# A helical minibinder against a blue copper domain

A phenylalanine, its aromatic ring set in a loop between a leucine and a proline, is the most distinctive residue of the site studied here. The target was a blue (type 1) copper domain-containing protein from Pseudomonadota.

Target sequence: MRGTFRLNWERAVRDRGLLFLLAGALSMPAEAMAATYVVVIEQMRFEPPALTVTRGDRVVWVNKDLFPHTATADKKSFDSHDISPDASWSYVARDAGSYAYSCTLHPTMHAILNVR

Starting minibinder, 72 residues: DDEKEALEARIRSPHEKKIMAAGVEILKKKSSDPRAKKFIAEAEKLINDDMVLMPKIFKAFLKKEEEILAEQ

Computed backbone of the complex, before any changes:
């Protein structure tokens, strides 16, 4: 679970923001290797709809839809504001907890970020 | 104020979905570009869901529709 997400994603990461994540993972020591997770926003859904990370990890939301979206915690502990089409938003999970979140522009889009 | 905005969106949503549906039909006739097809599919999902269409999303549709039609 804590392992660095290390992928050969060159074919998949062009223009998606994932490229910078791969470059950052190559040479980090194990204890300094905060993991980076990607949540894809596509077809009015968050994928995965439930994600568990450890304090210090980074989560990147990548909007693959052609409409804007947000990733906004119900209690407002985080709020991406508008993520434009083809854009992404990055968040470092600092506090343990369970964070239900949604898109404020599409209220039926729900997900959960668990931070250990 | 958030309750007033939510109520107004709920009242306007059916009308704005009808406008979007008409725009989608125009786009289908005038463009075969793959990104336009993706946009149409996303718009149809928003029209056909039971979800209230938020005003910012309707405005985003109108802006993108205009851009696609201008490109022809």
């Amino acid at each position: 679970m804590r392992g660095t997400f290390r992928l050969n994603w060159e074919r998949a990461v062009r223009d998606r923001g994932l490229l910078f994540l791969l470059a950052g993972a190559l040479s980090m020591p194990a204890e300094a290797m905060a993991a980076t997770y990607v949540v894809v926003i596509e077809q009015m859904r968050f994928e995965p709809p439930a994600l568990t990370v450890t304090r210090g990890d980074r989560v990147v939301w990548v909007n693959k839809d052609l409409f804007p979206h947000t990733a906004t915690a119900d209690k407002k502990s985080f709020d991406s504001h508008d993520i434009s089409p083809d854009a992404s938003w990055s968040y470092v999970a600092r506090d343990a907890g369970s964070y239900a979140y949604s898109c404020t522009l599409h209220p039926t889009m729900h997900a959960i970020l668990n931070v250990r | 104020d958030d309750e007033k905005e939510a109520l107004e969106a709920r009242i306007r949503s059916p009308h704005e979905k009808k406008i979007m549906a008409a725009g989608v039909e125009i786009l289908k006739k005038k463009s075969s570009d793959p990104r336009a097809k993706k946009f149409i599919a996303e718009a149809e999902k928003l029209i056909n869901d039971d979800m209230v269409l938020m005003p910012k999303i309707f405005k985003a549709f109108l802006k993108k529709e205009e851009e696609i039609l201008a490109e022809q």

All structures and changes in binding were computed, and none was measured. Each step made one mutation in the running best, initially the starting design, whose position on the target could not be predicted reliably.

## Step 1: Met51→Lys

Met51→Lys, in a loop of the binder, ranked worse than the starting design. A hydrophobic side chain became a charged one, but neither version had a dependable placement, so contacts could not explain the difference. Met51 was kept.

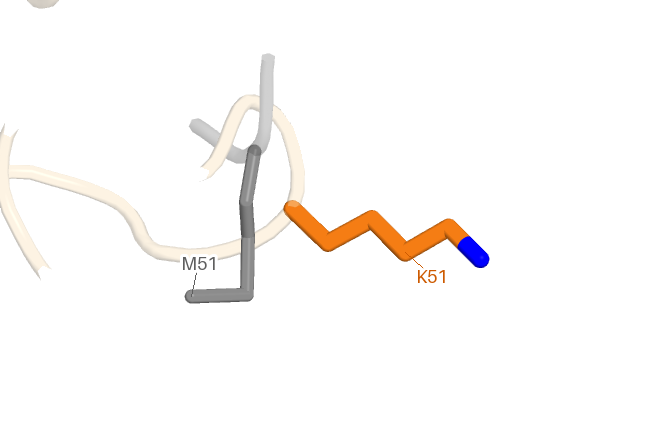
Met51→Lys, with the old binder laid onto the new pose, the old side chain gray and the new one orange; target residues, blue in other close-ups, are too distant to be drawn. In every panel, a dashed line is a polar contact in that particular model; the text goes by what most predictions agree on, which may be fewer bonds.

## Step 2: Met54→His

Met54→His, in the same loop, was predicted to be highly advantageous and became the running best. The binder now took up a well-defined position, with His54 against target Leu105. Histidine offers a compact, flat ring with polar edges, which may have suited a partly exposed spot beside the leucine better than flexible methionine did. That contact alone hardly explained so large a gain.

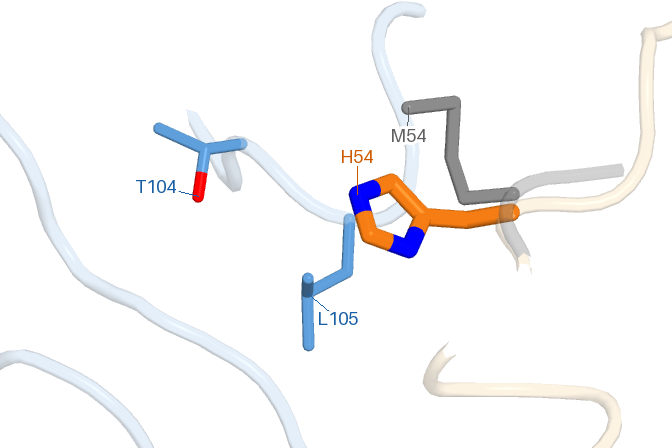
Met54→His with target Thr104 and Leu105.

## Step 3: Phe39→Ala

The predicted effect of Phe39→Ala, in the binder's second helix, was strongly negative. Phe39 had rested against target Leu66 and Phe67, and without its ring the model no longer settled on a binding arrangement. A methyl group was probably too short to cover this hydrophobic pair.

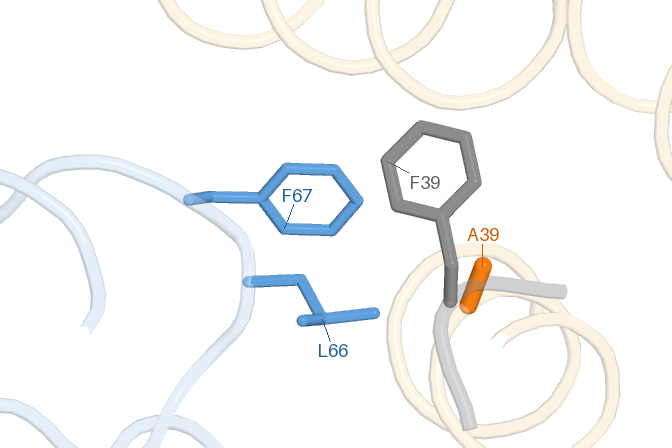
Phe39→Ala with target Leu66 and Phe67.

## Step 4: Phe39→Tyr

Phe39→Tyr was far inferior to the running best by the score. Adding only a hydroxyl to the ring that met target Leu66 and Phe67 left the complex uncertain. The tip of the ring may have lacked room for that group, or a partner to repay the cost of removing it from water.

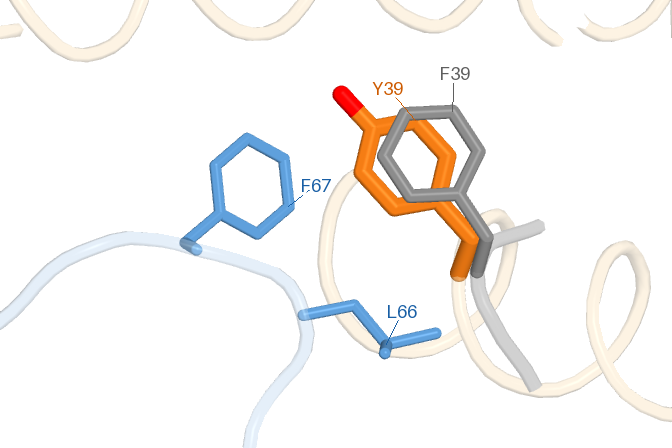
Phe39→Tyr with target Leu66 and Phe67.

## Step 5: Glu42→Leu

Predicted binding was reduced by Glu42→Leu in the second helix. The binder's glutamate had touched target Asp65, Leu66 and Phe67 and formed a hydrogen bond to the Leu66 backbone, despite lying near the negative charge of Asp65. Leucine met target Gln43, Asp65 and Phe67, but its side chain could form no such bond.

Elsewhere, binder Arg35 reached target Leu66 and binder Lys45 reached Met44. However, binder Lys38 lost both its hydrogen bond to the backbone of target Lys64 and its contact with Leu66, and binder Ala43 left Phe67. These losses apparently outweighed any relief from charge repulsion.

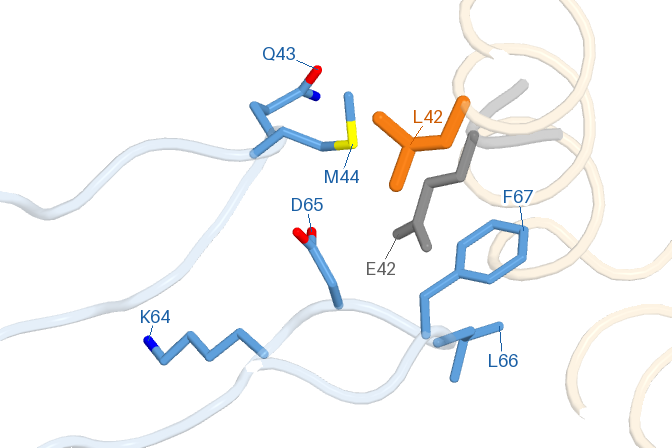
Glu42→Leu among target Gln43, Met44, Lys64, Asp65, Leu66 and Phe67.

## Step 6: Ala43→Met

Ala43→Met, one position along the helix, was predicted to be severely damaging. Alanine had lain against target Phe67, whereas the methionine variant could not be placed with confidence. Where a methyl group already reached the target's ring, a longer chain probably had no room.

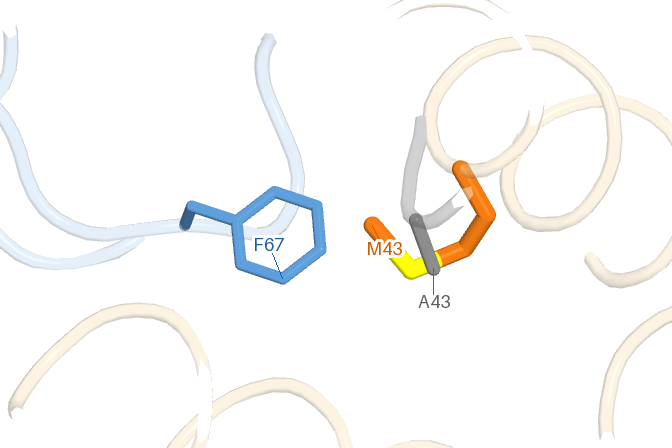
Ala43→Met with target Phe67.

## Step 7: Met51→Ser

Met51→Ser was predicted to be tolerated, ranking about level with the running best, which was retained. Methionine had leaned on target Thr108, and serine only grazed it. Binder Lys45 gained packing against target Gln43, while binder Ala43 lost touch with Phe67. The loop's contact with Thr108 seemed to contribute little.

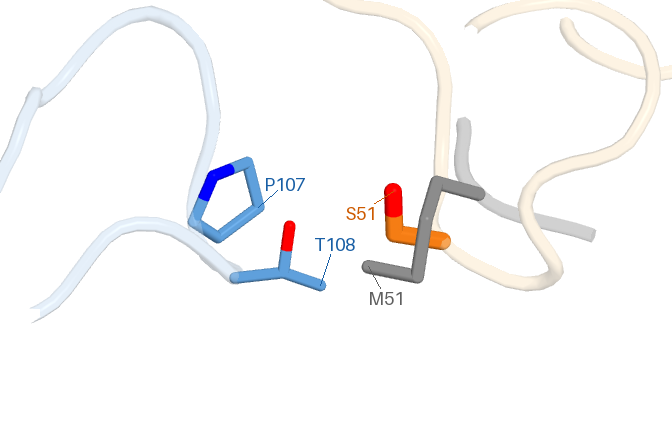
Met51→Ser with target Pro107 and Thr108.

## Step 8: His54→Phe

His54→Phe ranked far worse. Histidine had sat against target Leu105, and with phenylalanine no reliable complex emerged. An aromatic ring alone was evidently insufficient, suggesting that histidine's smaller size or its polar nitrogens mattered.

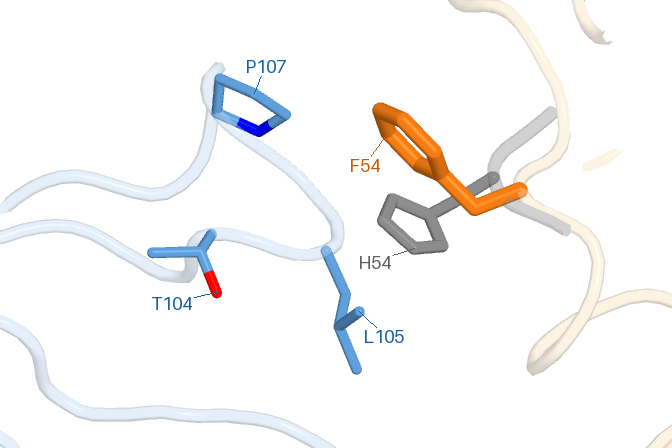
His54→Phe with target Thr104, Leu105 and Pro107.

## Step 9: Lys56→Trp

Lys56→Trp, in the binder's third helix, greatly reduced predicted binding. Lysine had done two jobs, forming a salt bridge with target Asp82 and lying against Leu105. The tryptophan variant had no clear position on the target. Loss of the charge pair, the bulk of the indole ring, or both could have been responsible.

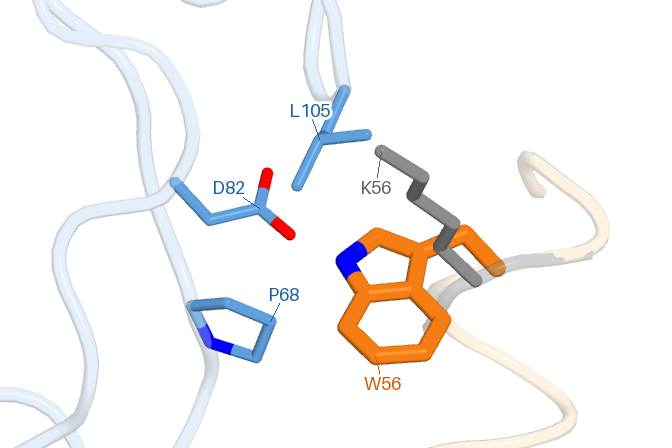
Lys56→Trp with target Pro68, Asp82 and Leu105.

## Step 10: Met51→Gly

With Met51→Gly, predicted binding was essentially unchanged, and the running best kept its methionine. Glycine gave up the contact with target Thr108 and made no lasting one of its own, while binder Lys45 again gained packing against target Gln43. As with serine, the result suggested that this loop side chain was dispensable.

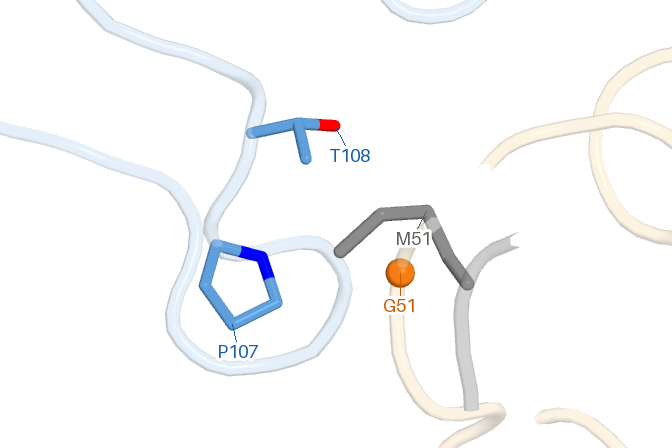
Met51→Gly with target Pro107 and Thr108.

## Step 11: His54→Tyr

His54→Tyr had a strongly negative predicted effect. The defined arrangement, with histidine on target Leu105, again gave way to an uncertain one. A polar hydroxyl did not rescue the six-membered ring, so the preference probably reflected histidine's particular shape or the placement of its nitrogens.

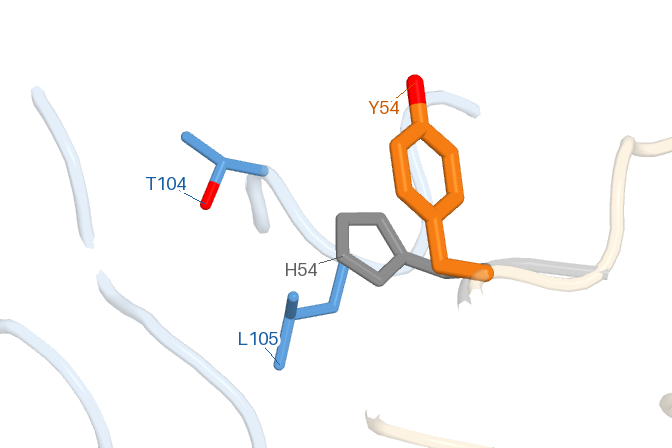
His54→Tyr with target Thr104 and Leu105.

## Step 12: Glu42→Asn

Glu42→Asn in the binder was inferior by the score. It removed the like charge near target Asp65, but the resulting complex was too uncertain for contacts to be read. Asparagine can form hydrogen bonds, yet is one carbon shorter than glutamate and may not have reached the target's Leu66 backbone. Neither neutral replacement had matched the acid.

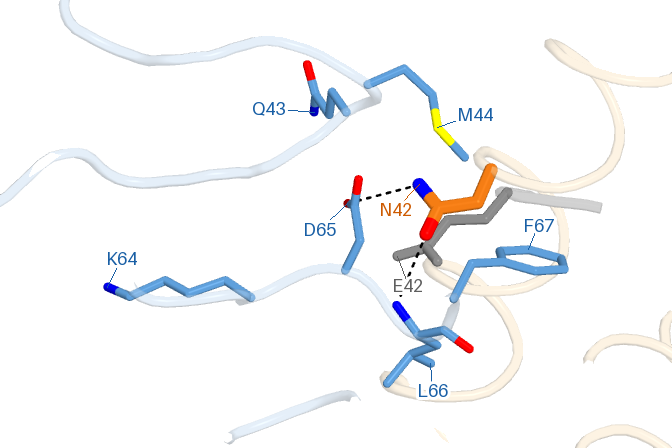
Glu42→Asn among target Gln43, Met44, Lys64, Asp65, Leu66 and Phe67.

## Step 13: Lys45→Ile

Lys45→Ile, in the second helix, improved predicted binding and was carried forward. Lysine had formed a hydrogen bond to the backbone of target Gln43, whereas isoleucine nestled against both Gln43 and Met44. Binder Leu46 also gained contact with target His106, although binder Ala43 lost its contact with Phe67. A branched hydrophobic group beside the target's methionine was probably worth more than a hydrogen bond from a flexible chain competing with water.

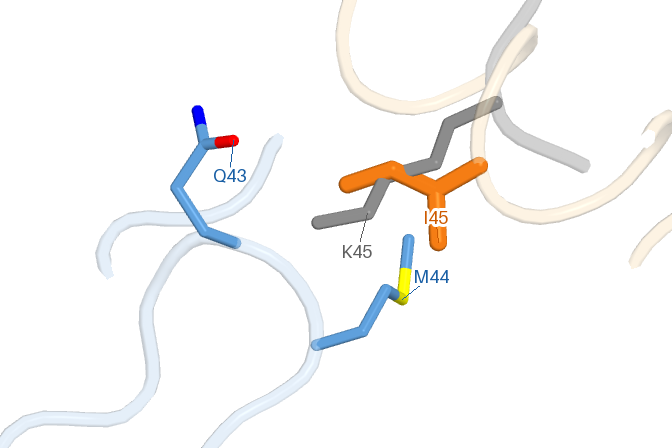
Lys45→Ile with target Gln43 and Met44.

## Step 14: Phe61→Trp

Phe61→Trp, in the third helix, ranked worse than the new running best. Both side chains lay against target Phe67, so the contacts gave no clear reason. The larger ring found no additional partner and may have fitted less comfortably.

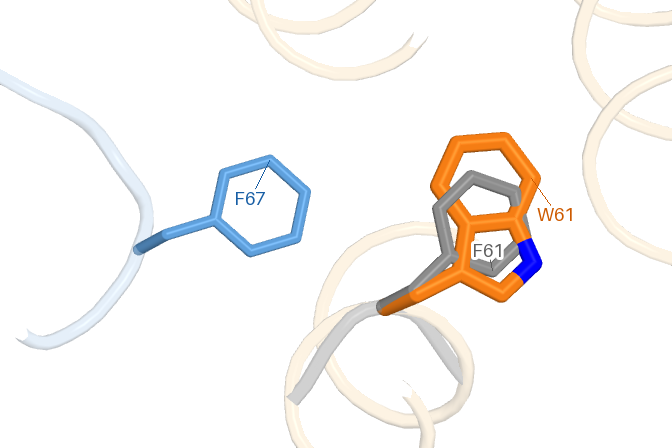
Phe61→Trp with target Phe67.

## Step 15: Phe39→Leu

Phe39→Leu was superior by the score and joined the running best. Leucine preserved the contacts with target Leu66 and Phe67. In the third helix, binder Ala60 now met target Phe67, and binder Lys64 met target Leu66. A somewhat smaller hydrophobic side chain may have let both helices close around the target loop while still covering it.

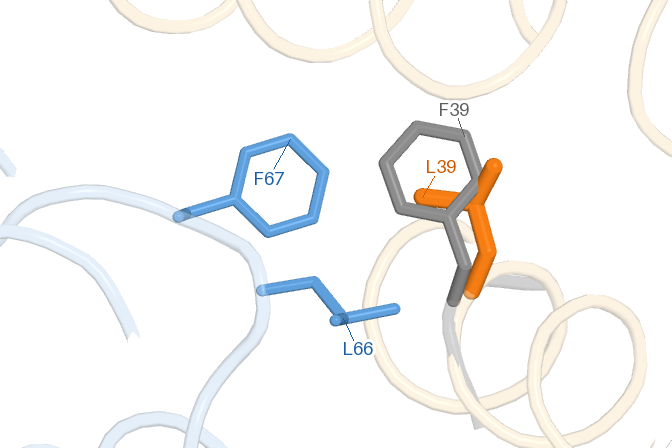
Phe39→Leu with target Leu66 and Phe67.

## Step 16: Leu39→Ala

Leu39→Ala was predicted to be highly damaging. Where leucine had engaged target Leu66 and Phe67, alanine merely brushed Leu66. This agreed with step 3 and suggested a lower limit on size, since the side chain had to reach both members of the pair.

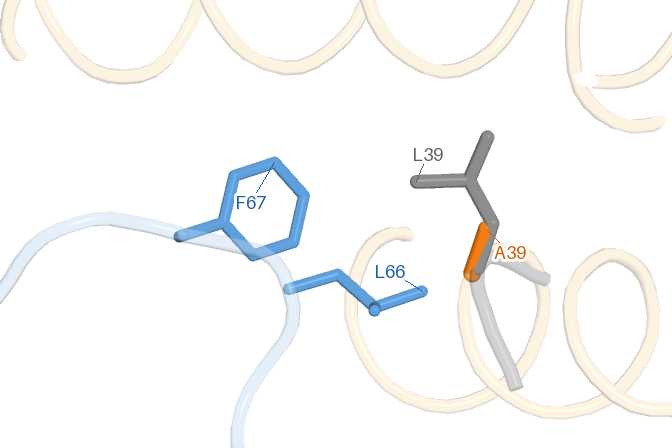
Leu39→Ala with target Leu66 and Phe67.

## Step 17: Leu39→Trp

The predicted effect of Leu39→Trp was negative, and leucine stayed. Tryptophan held on to target Leu66 but not Phe67. Binder Met51 gained contact with target His106, but binder Glu42, Leu46 and Ile57 parted from target Met44, His106 and Pro68, respectively. Such scattered losses suggested that the bulky ring had shifted the binder on the site.

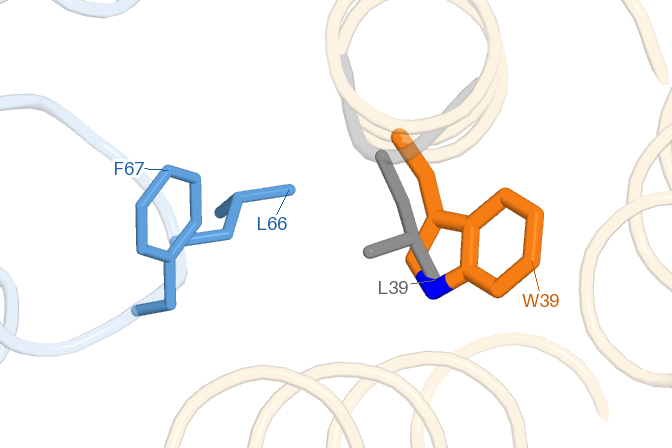
Leu39→Trp with target Leu66 and Phe67.

## Step 18: Lys64→Asn

Lys64→Asn, in the binder's third helix, ranked better and was adopted. Lysine had simply rested against target Leu66, whereas asparagine formed a hydrogen bond to its backbone. The short amide probably satisfied a polar group at the edge of the hydrophobic patch, with less flexibility to lose on binding.

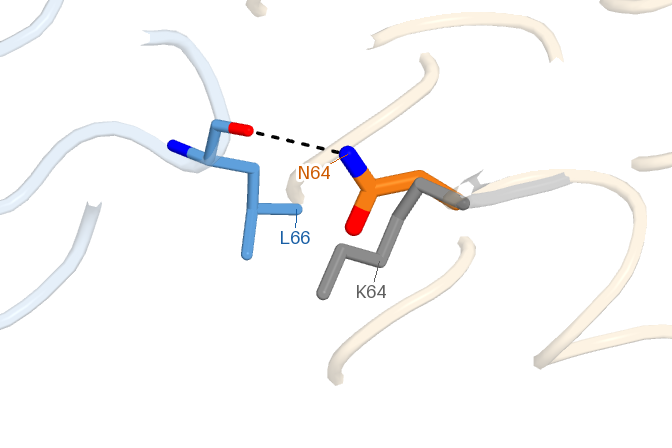
Binder Lys64→Asn with target Leu66.

## What the target asks of a binder

The best design overall carried Phe39→Leu + Lys45→Ile + Met54→His + Lys64→Asn. It ranked far better than the start and had a confidently predicted interface.

Final sequence: DDEKEALEARIRSPHEKKIMAAGVEILKKKSSDPRAKKLIAEAEILINDDMVLHPKIFKAFLKNEEEILAEQ

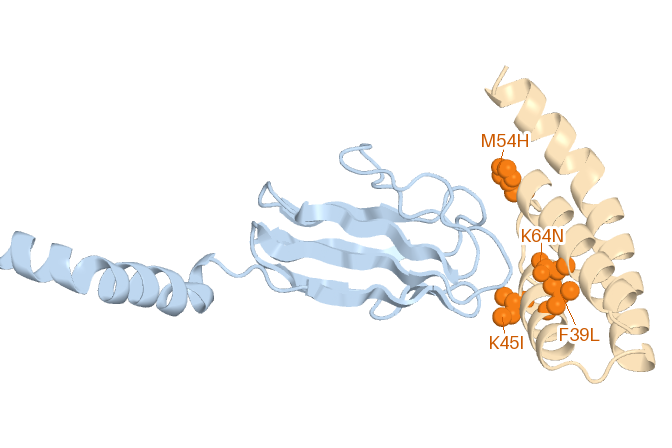
The final complex, with the target pale blue, the binder pale orange and the side chains that differ from the start as orange spheres.

The predictions favored a close hydrophobic fit around target Phe67, provided by binder Leu39, Leu46, Ile57, Ala60 and Phe61. Position 39, which also covered target Leu66, did best with medium-sized leucine, followed by phenylalanine. Alongside, isoleucine was preferred to lysine at position 45, against target Gln43 and Met44.

Around this core, the predictions favored particular polar residues: His54 against target Leu105, Lys56 paired with target Asp82, and Glu42 and Asn64 hydrogen-bonded to the target's Leu66 backbone. Binder Lys38 and Asp49 added hydrogen bonds to the target's Lys64 backbone and His106, respectively, though neither was varied. Binder position 51 tolerated serine or glycine, while lysine ranked worse there in the starting design.

The changes to avoid, by these predictions, were added bulk at binder positions 43, 56 and 61; alanine, tyrosine or tryptophan at 39; methionine or a larger ring at 54; and replacing the binder's Glu42 with leucine or asparagine merely because a like charge lay nearby.